Target: Carrier domain-containing protein from the Burkholderia cepacia complex, possibly one domain of it: MSNDTRDTVRTFLQGLTNRPFIDQEENLFERGLLTSLTAMAVVDWIETTFGFTVEGDDLTQANLGSIRAIAAYIDSRLTGAAPVAAGGNACATNAA

Starting binder, a 63-residue minibinder: SRRRFKRLFRRLAAAQRRGEPTRPILREMARVARSVVEAAGPGNTSGFIWLLRRFLREYPHLQ

This is the structural model for those sequences.
């Protein structure tokens, strides 16, 4: 898994929220770092930066709730694989 | 409706950068959000509907 996506997401979010540092596990919505409008700003940034459309059903706390979650969602969309559950799975589980 | 809300959001962002009035855009976003949420019903908690409900809670003054 590429860490470049996670670093890119963190840099954008720290700039967006004007915070010097955001922990990658921190829940962005429960801590009030993201509002509905700033979440839309993140979605718009993802679409323009990574070149895919974020589907409405993908707008969930599981996909957008932390830096780690956002990075995992982006990586899954770029590879075409379904996102692994939040919290990460150490072993990739392909059914085939 | 989802696409309409996203387009309004992009317009809002552009207006903020240009120092143009944002309140009319926010009002239209609230109208669209309320319409979509009401049509979806209380049982629909899909991601976009969830986000719209949060928007309406954050901007309770907008009609």
């Amino acid at each position: 898994m590429s860490n470049d996506t996670r670093d890119t997401v963190r840099t954008f979010l720290q700039g967006l929220t004007n915070r010097p540092f955001i922990d990658q596990e921190e829940n962005l919505f429960e801590r009030g770092l993201l509002t509905s409008l700033t979440a839309m700003a993140v979605v718009d940034w993802i679409e323009t930066t990574f070149g895919f459309t974020v589907e409405g059903d993908d707008l969930t706390q599981a996909n957008l709730g932390s830096i780690r979650a956002i990075a995992a969602y982006i990586d899954s969309r770029l590879t075409g694989a379904a996102p692994v559950a939040a919290g990460g799975n150490a072993c990739a589980t392909n059914a085939a | 409706s989802r696409r309409r809300f996203k387009r309004l959001f992009r317009r809002l962002a552009a207006a903020q950068r240009r120092g143009e009035p944002t309140r009319p855009i926010l009002r239209e976003m609230a109208r669209v959000a309320r319409s979509v949420v009401e049509a979806a019903g209380p049982g629909n908690t899909s991601g976009f509907i969830w986000l719209l409900r949060r928007f309406l809670r954050e901007y309770p003054h907008l009609q």

All structures and effects described here are predictions, and none rests on a binding measurement.

## Mutant 1

The binder substitutions Phe9Leu and Phe48Asn give lower predicted affinity than the starting design. Phe9, in the binder's first helix, lies against the target's Leu37, Met40 and Ala41. Phe48, in the third helix, covers the target's Gly56 and Leu59 and shares a backbone hydrogen bond with Gly56. The mutant cannot be placed reliably, but removing both rings plausibly costs hydrophobic contact.

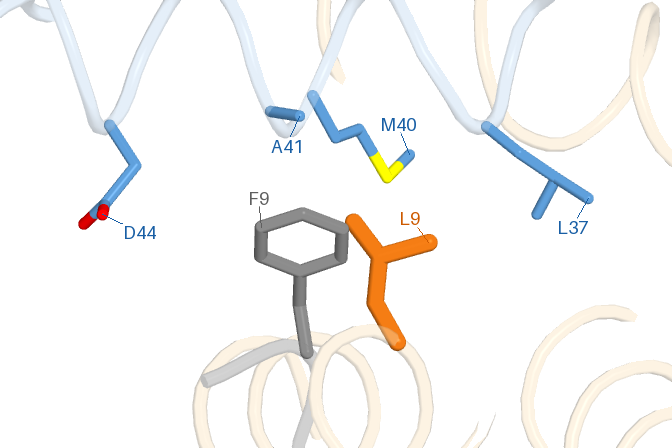
Phe9Leu beside the target's Leu37, Met40, Ala41 and Asp44, with the old side chain gray, the new one orange and target residues blue. The close-ups each come from a single predicted structure, whose polar contacts are dashed; the description keeps to bonds found in a majority of the models.

## Mutant 2

With Gly47Asn and Glu58Tyr, predicted affinity is much lower. The binder's loop residue Gly47 only grazes the target's Gly56, Asp57, Leu59 and Thr60, whereas Glu58 hydrogen bonds to both the backbone and side chain of the target's Ser36. Tyrosine probably cannot reproduce that carboxylate's geometry, although the mutant's position is too uncertain to tell.

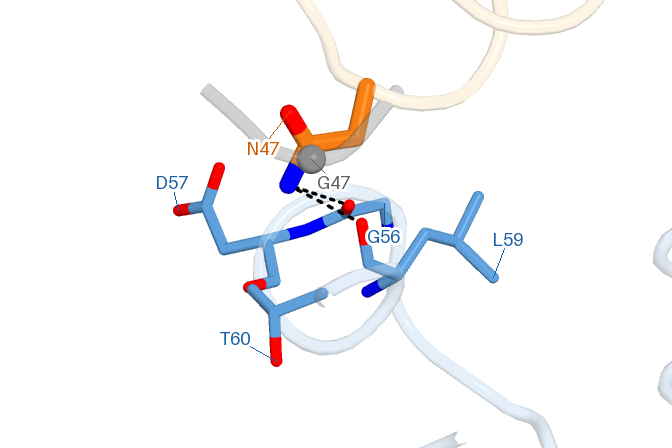
Gly47Asn near the target's Gly56, Asp57, Leu59 and Thr60.

## Mutant 3

Phe5Arg, Ser46Gly and Leu51Tyr together leave predicted affinity far lower. The binder's Phe5 and Ser46 have only marginal contacts, but Leu51, in the third helix, sits against the target's Ser36 and Met40. No dependable complex emerges, so a poorer fit for tyrosine there is only a guess.

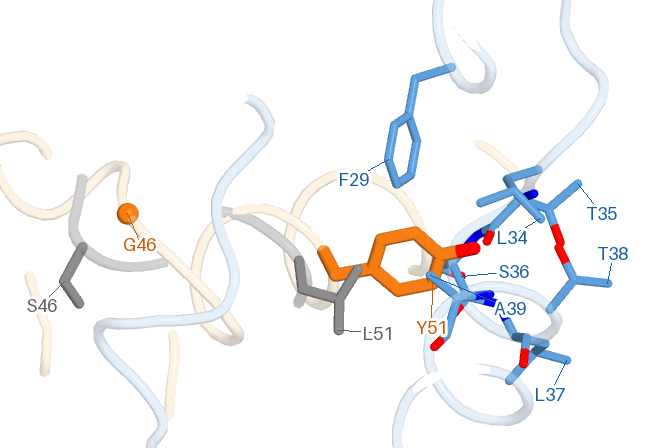
Leu51Tyr and Ser46Gly overlaid on the earlier pose, with target residues including Phe29, Ser36 and Leu37.

## Mutant 4

This mutant combines Phe9Val, Phe48Trp and Leu51Phe, and its predicted affinity is much lower. All three binder positions already make nonpolar contacts and all stay hydrophobic, with the first shrinking and the others growing. The resulting pose is unreliable, but the outcome suggests that shape matters as well as hydrophobicity.

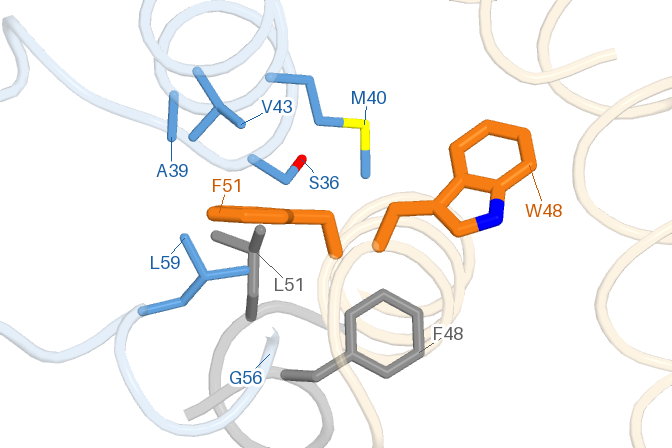
Leu51Phe and Phe48Trp with the target's Ser36, Met40, Gly56 and Leu59.

## Mutant 5

For Arg2Tyr, Arg31Glu and Gly47Pro, predicted affinity is much higher. The binder's Arg2, early in the first helix, touched only the target's Gly56. Tyrosine spreads over Val54, Glu55, Gly56 and Leu59 and hydrogen bonds to the Val54 backbone, a plausible benefit of a flat ring with a polar tip.

Pro47 rests against the target's Asp57, Leu59 and Thr60, while Glu31, in the second helix, stays out of the interface. The binder's Phe5 also settles onto the target's Met40, and Arg54 bonds to the target's Leu34 backbone. The individual contributions are not separated, and all three substitutions enter the best design so far.

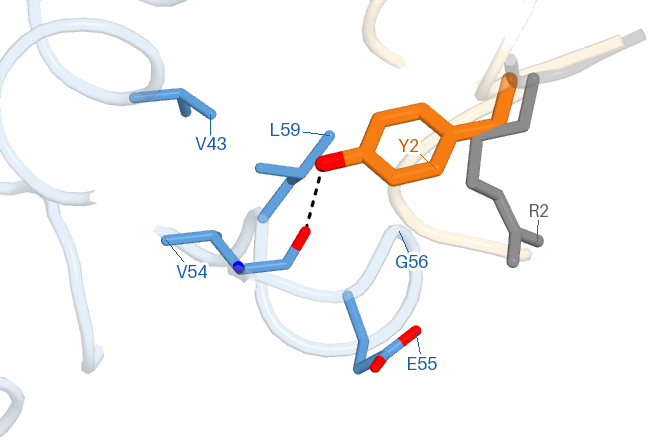
Arg2Tyr with the target's Val54, Glu55, Gly56 and Leu59.

## Mutant 6

Adding Phe9Tyr and Pro47Ile results in lower predicted affinity than the best design so far. Tyr9 keeps the target's Met40, Ala41 and Asp44 but loses Leu37, perhaps because the hydroxyl shifts the ring. Ile47 gives up the target's Asp57 and reaches Phe29 and Gln61. The binder's Glu58 sits less snugly against the target's Ser36, and a new salt bridge from Arg3 to the target's Glu55 evidently does not compensate.

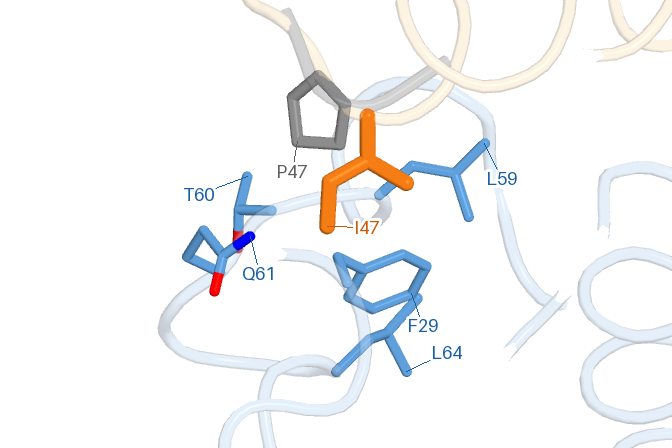
Pro47Ile near the target's Phe29, Leu59, Thr60 and Gln61, with the old binder overlaid on the new pose.

## Mutant 7

Pro47Tyr, Leu51Asn and Glu58Gln yield far lower predicted affinity. Tyr47 trades the target's Asp57 for Phe29. Asn51 bonds to the target's Ser36 backbone but no longer reaches Met40, and Gln58 keeps the bond to the Ser36 side chain while losing the backbone bond and Thr35. The new polar link seems a poor exchange for these losses.

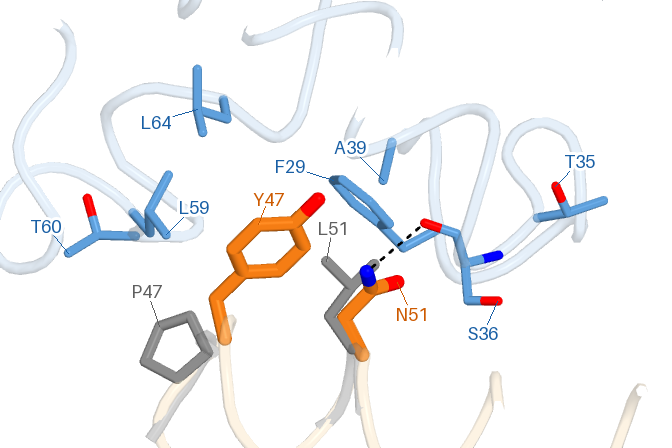
Pro47Tyr and Leu51Asn near the target's Phe29, Ser36 and Leu59, with the old binder overlaid on the new pose.

## Mutant 8

With Val32Leu, Tyr59Pro and Pro60Arg, predicted affinity is higher. None of the new residues, in the binder's second helix and C-terminal loop, holds a lasting contact with the target. Tyr59's contact with the target's Leu37 disappears, and the binder's Gln63 now meets that leucine. Moving the proline may reshape the tail, but the contacts do not clearly explain the gain. All three substitutions are carried forward.

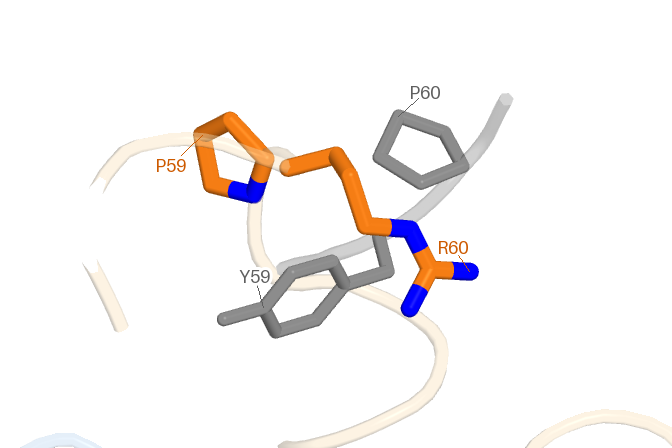
Tyr59Pro and Pro60Arg, with the old binder overlaid on the new pose and no target residue near enough to draw.

## Mutant 9

Lys6Tyr, Phe9Trp and Phe55Gln make predicted affinity much lower. In the best design so far, the binder's Lys6 lies along the target's Met40 and forms a salt bridge with Glu47, while Phe9 and Phe55 both touch the target's Leu37. The mutant has no trustworthy pose. Losing the charge, enlarging one ring and removing the other could each contribute.

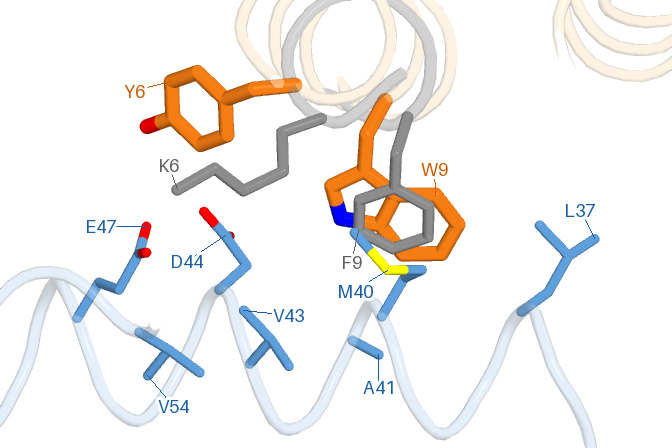
Phe9Trp and Lys6Tyr overlaid on the earlier pose, with the target's Leu37, Met40, Asp44 and Glu47.

## Mutant 10

Gln16Arg is paired with Pro47Gly, and predicted affinity is higher. Arg16, in the first helix, just brushes the target's Leu37, and the restored Gly47 makes lighter contact than proline did. Its binder neighbors gain, however: Phe48 forms the backbone hydrogen bond with the target's Gly56, and both Phe48 and Trp50 meet the target's Leu59. Glycine may let this segment seat better, though Arg16 could share the credit. The best design so far now includes both.

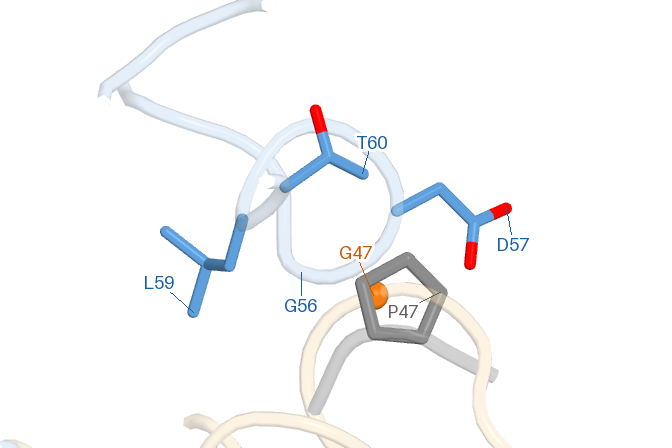
Pro47Gly beside the target's Gly56, Asp57, Leu59 and Thr60.

## Mutant 11

The combination of Ser1Met, Leu51Gln and Arg54Leu has far lower predicted affinity. Binder position 1 stays clear of the target. Gln51 bonds to the target's Ser36 backbone and touches Leu59 but, like asparagine earlier, loses Met40. Leu54, in the third helix, keeps the target's Phe29 and adds Ser36, while the binder's Gln63 leaves the target's Leu37. The added contacts apparently cannot replace leucine's nonpolar fit at position 51.

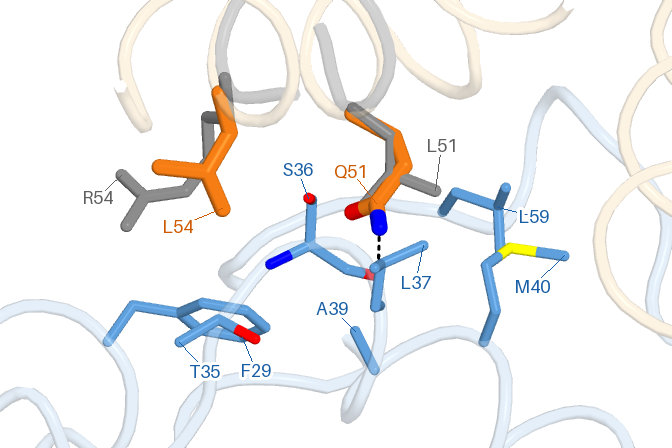
Leu51Gln and Arg54Leu with the target's Phe29, Ser36, Met40 and Leu59.

## Mutant 12

Tyr2Gln and Gln63Ile produce much lower predicted affinity. Ile63 still touches the target's Leu37, but Gln2 barely reaches Gly56, losing the Val54 backbone bond and the ring's broad contact. The binder's Trp50 also parts from the target's Leu59 and Thr60. Tyrosine's removal is the likelier cause, consistent with the gain when it arrived in mutant 5.

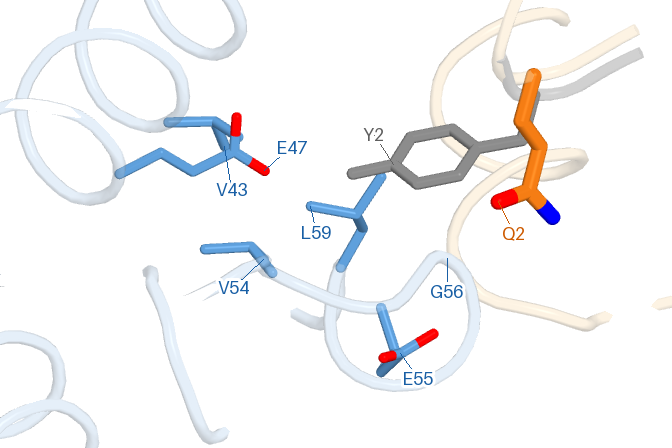
Tyr2Gln with the target's Val54, Glu55, Gly56 and Leu59.

## Mutant 13

With Leu12Phe, Leu51Tyr and Phe55Trp, predicted affinity is far lower. The larger binder residues keep their old partners, the target's Leu37 for positions 12 and 55, and Ser36 and Met40 for position 51. Tyr51 and Trp55 even add hydrogen bonds to the target's Ser36, although the binder's Lys6 slips off the target's Met40. The contacts hardly explain so large a drop, and crowding is one possibility.

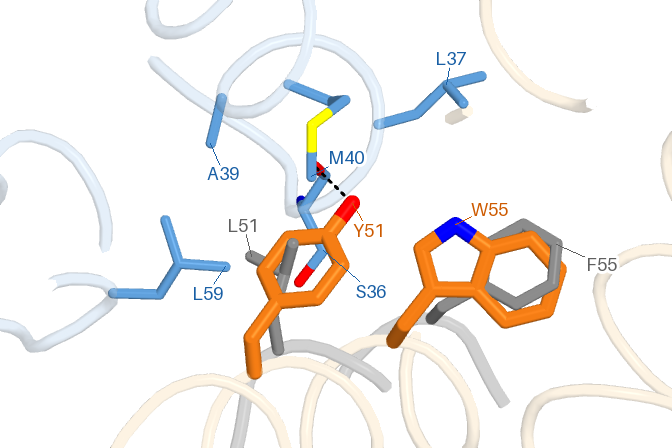
Leu51Tyr and Phe55Trp around the target's Ser36, Leu37, Met40 and Leu59.

## Mutant 14

Phe5Ile, Arg54Leu and Leu62Gly give a much lower predicted affinity. Ile5 falls short of the target's Met40, and Gly62 has no side chain to meet the target's Thr35. Leu54 again touches the target's Phe29 and Ser36, and the binder's His61 replaces Gln63 against the target's Leu37. The loss of nonpolar cover near both ends of the binder may be responsible.

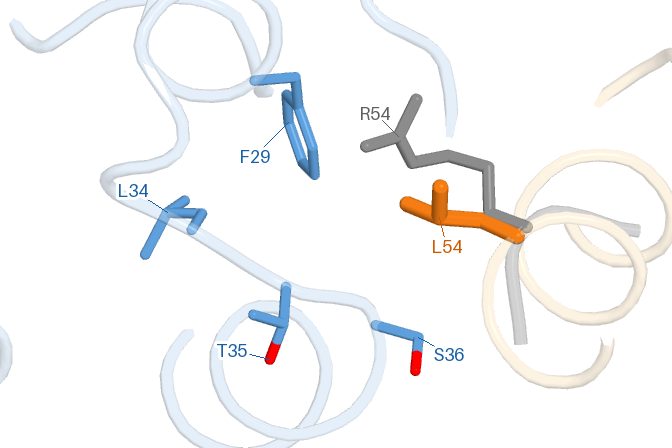
Arg54Leu beside the target's Phe29, Leu34, Thr35 and Ser36.

## Mutant 15

For Gly47Ser, Trp50Gln and Arg54Thr, predicted affinity is essentially unchanged. Gln50 abandons tryptophan's contacts with the target's Phe29, Leu59, Thr60 and Gln61, Thr54 loses Phe29, and the binder's Phe48 loses its backbone bond. Ser47, however, hydrogen bonds to the backbone of the target's Gly56 and Leu59. These bonds may offset the losses, or the lost contacts may matter little. The best design so far stays as it is.

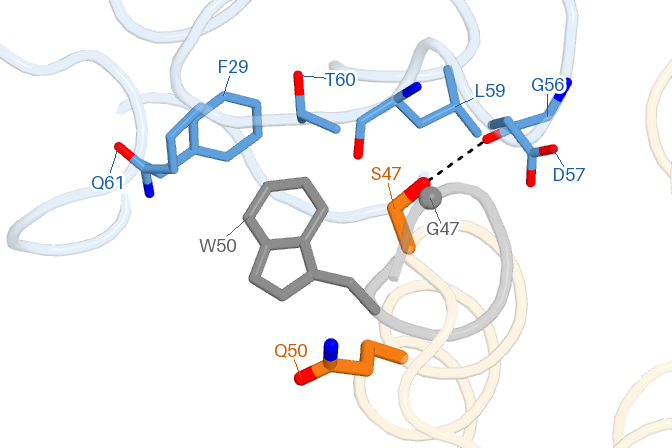
Gly47Ser and Trp50Gln near the target's Phe29, Gly56, Leu59, Thr60 and Gln61.

## Mutant 16

Phe5Tyr, Arg10Asn and Leu62His leave predicted affinity lower. Tyr5 keeps the target's Met40, but the short, neutral Asn10 cannot form arginine's salt bridges with the target's Asp44 and Glu47. His62 loses the target's Thr35, and the binder's Tyr2 and Gln63 also shed contacts. The missing positive charge beside an acidic patch is a reasonable suspect.

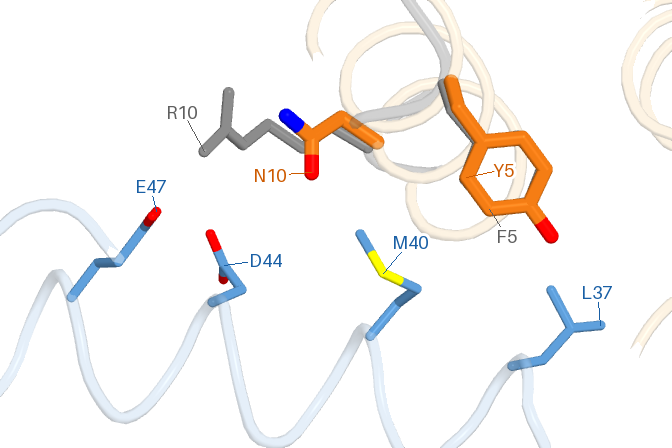
Phe5Tyr and Arg10Asn with the target's Leu37, Met40, Asp44 and Glu47.

## Mutant 17

When Phe9Leu is combined with Gln63Glu, predicted affinity is much lower. Leu9 retains the target's Met40 but misses Leu37 and Ala41. Glu63 also leaves the target's Leu37, and the binder's Phe5 comes away from Met40. Leucine seems unable to span this patch as phenylalanine does, and a new negative charge may suit the acidic target poorly.

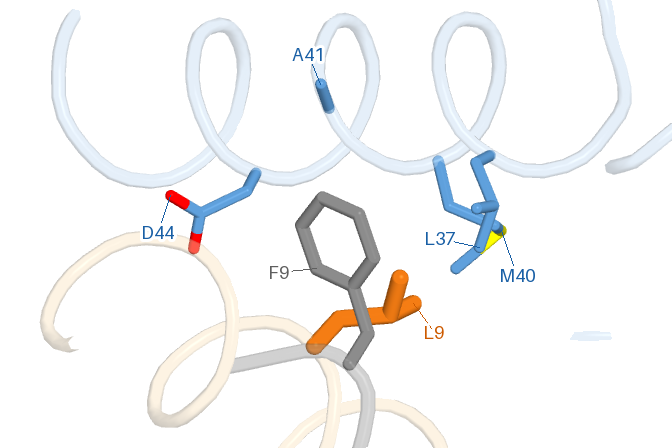
Phe9Leu with the target's Leu37, Met40, Ala41 and Asp44.

## Mutant 18

Leu51Ile, Arg54Ile and Pro59Tyr result in far lower predicted affinity. Ile51 exchanges the target's Ser36 and Met40 for Leu59, and Ile54 moves from Phe29 to Ser36. Tyr59 finds no stable partner, and the binder's Gln63 loses the target's Leu37. Even leucine's isomer does not reproduce its contacts at position 51, perhaps because it branches closer to the backbone.

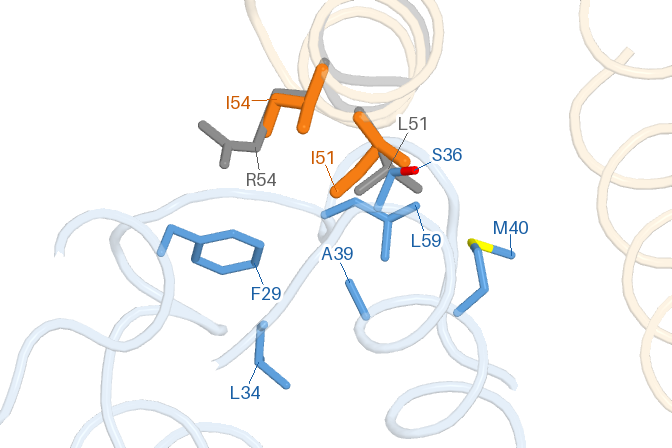
Leu51Ile and Arg54Ile with the target's Phe29, Ser36, Met40 and Leu59.

## What the predictions favor

The best design overall is mutant 10: SYRRFKRLFRRLAAARRRGEPTRPILREMAELARSVVEAAGPGNTSGFIWLLRRFLREPRHLQ

It differs from the start by Arg2Tyr, Gln16Arg, Arg31Glu, Val32Leu, Tyr59Pro and Pro60Arg. Its modelled interface is confident, and its predicted affinity is much higher.

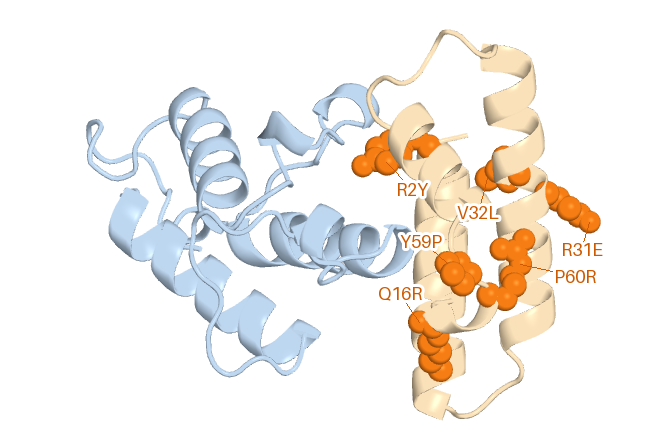
The final complex, with the target pale blue, the binder pale orange and side chains that differ from the start as orange spheres.

Because substitutions always came in groups, each preference is an inference. The predictions favor closely fitted nonpolar cover over the target's Leu37 and Met40, supplied by the binder's Phe5, Phe9, Leu12, Leu51 and Phe55. Every mutant that replaces Phe9 or Leu51 has lower predicted affinity, whether the replacement is larger, smaller or more polar.

Around that center, they favor Tyr2 along the target's Val54 to Gly56, Phe48 against Gly56 and Leu59, and positive Lys6 and Arg10 facing Asp44 and Glu47. They also favor the binder's Glu58 bonding to the target's Ser36, with Leu62 beside Thr35. Binder position 47 does best with glycine, or with serine in the one combination where Trp50 and Arg54 also prove replaceable.

The changes to avoid are enlarging side chains in the hydrophobic center, removing the ring at position 2 or the charges facing the acidic patch, and trading contact with the target's Met40 for an extra hydrogen bond.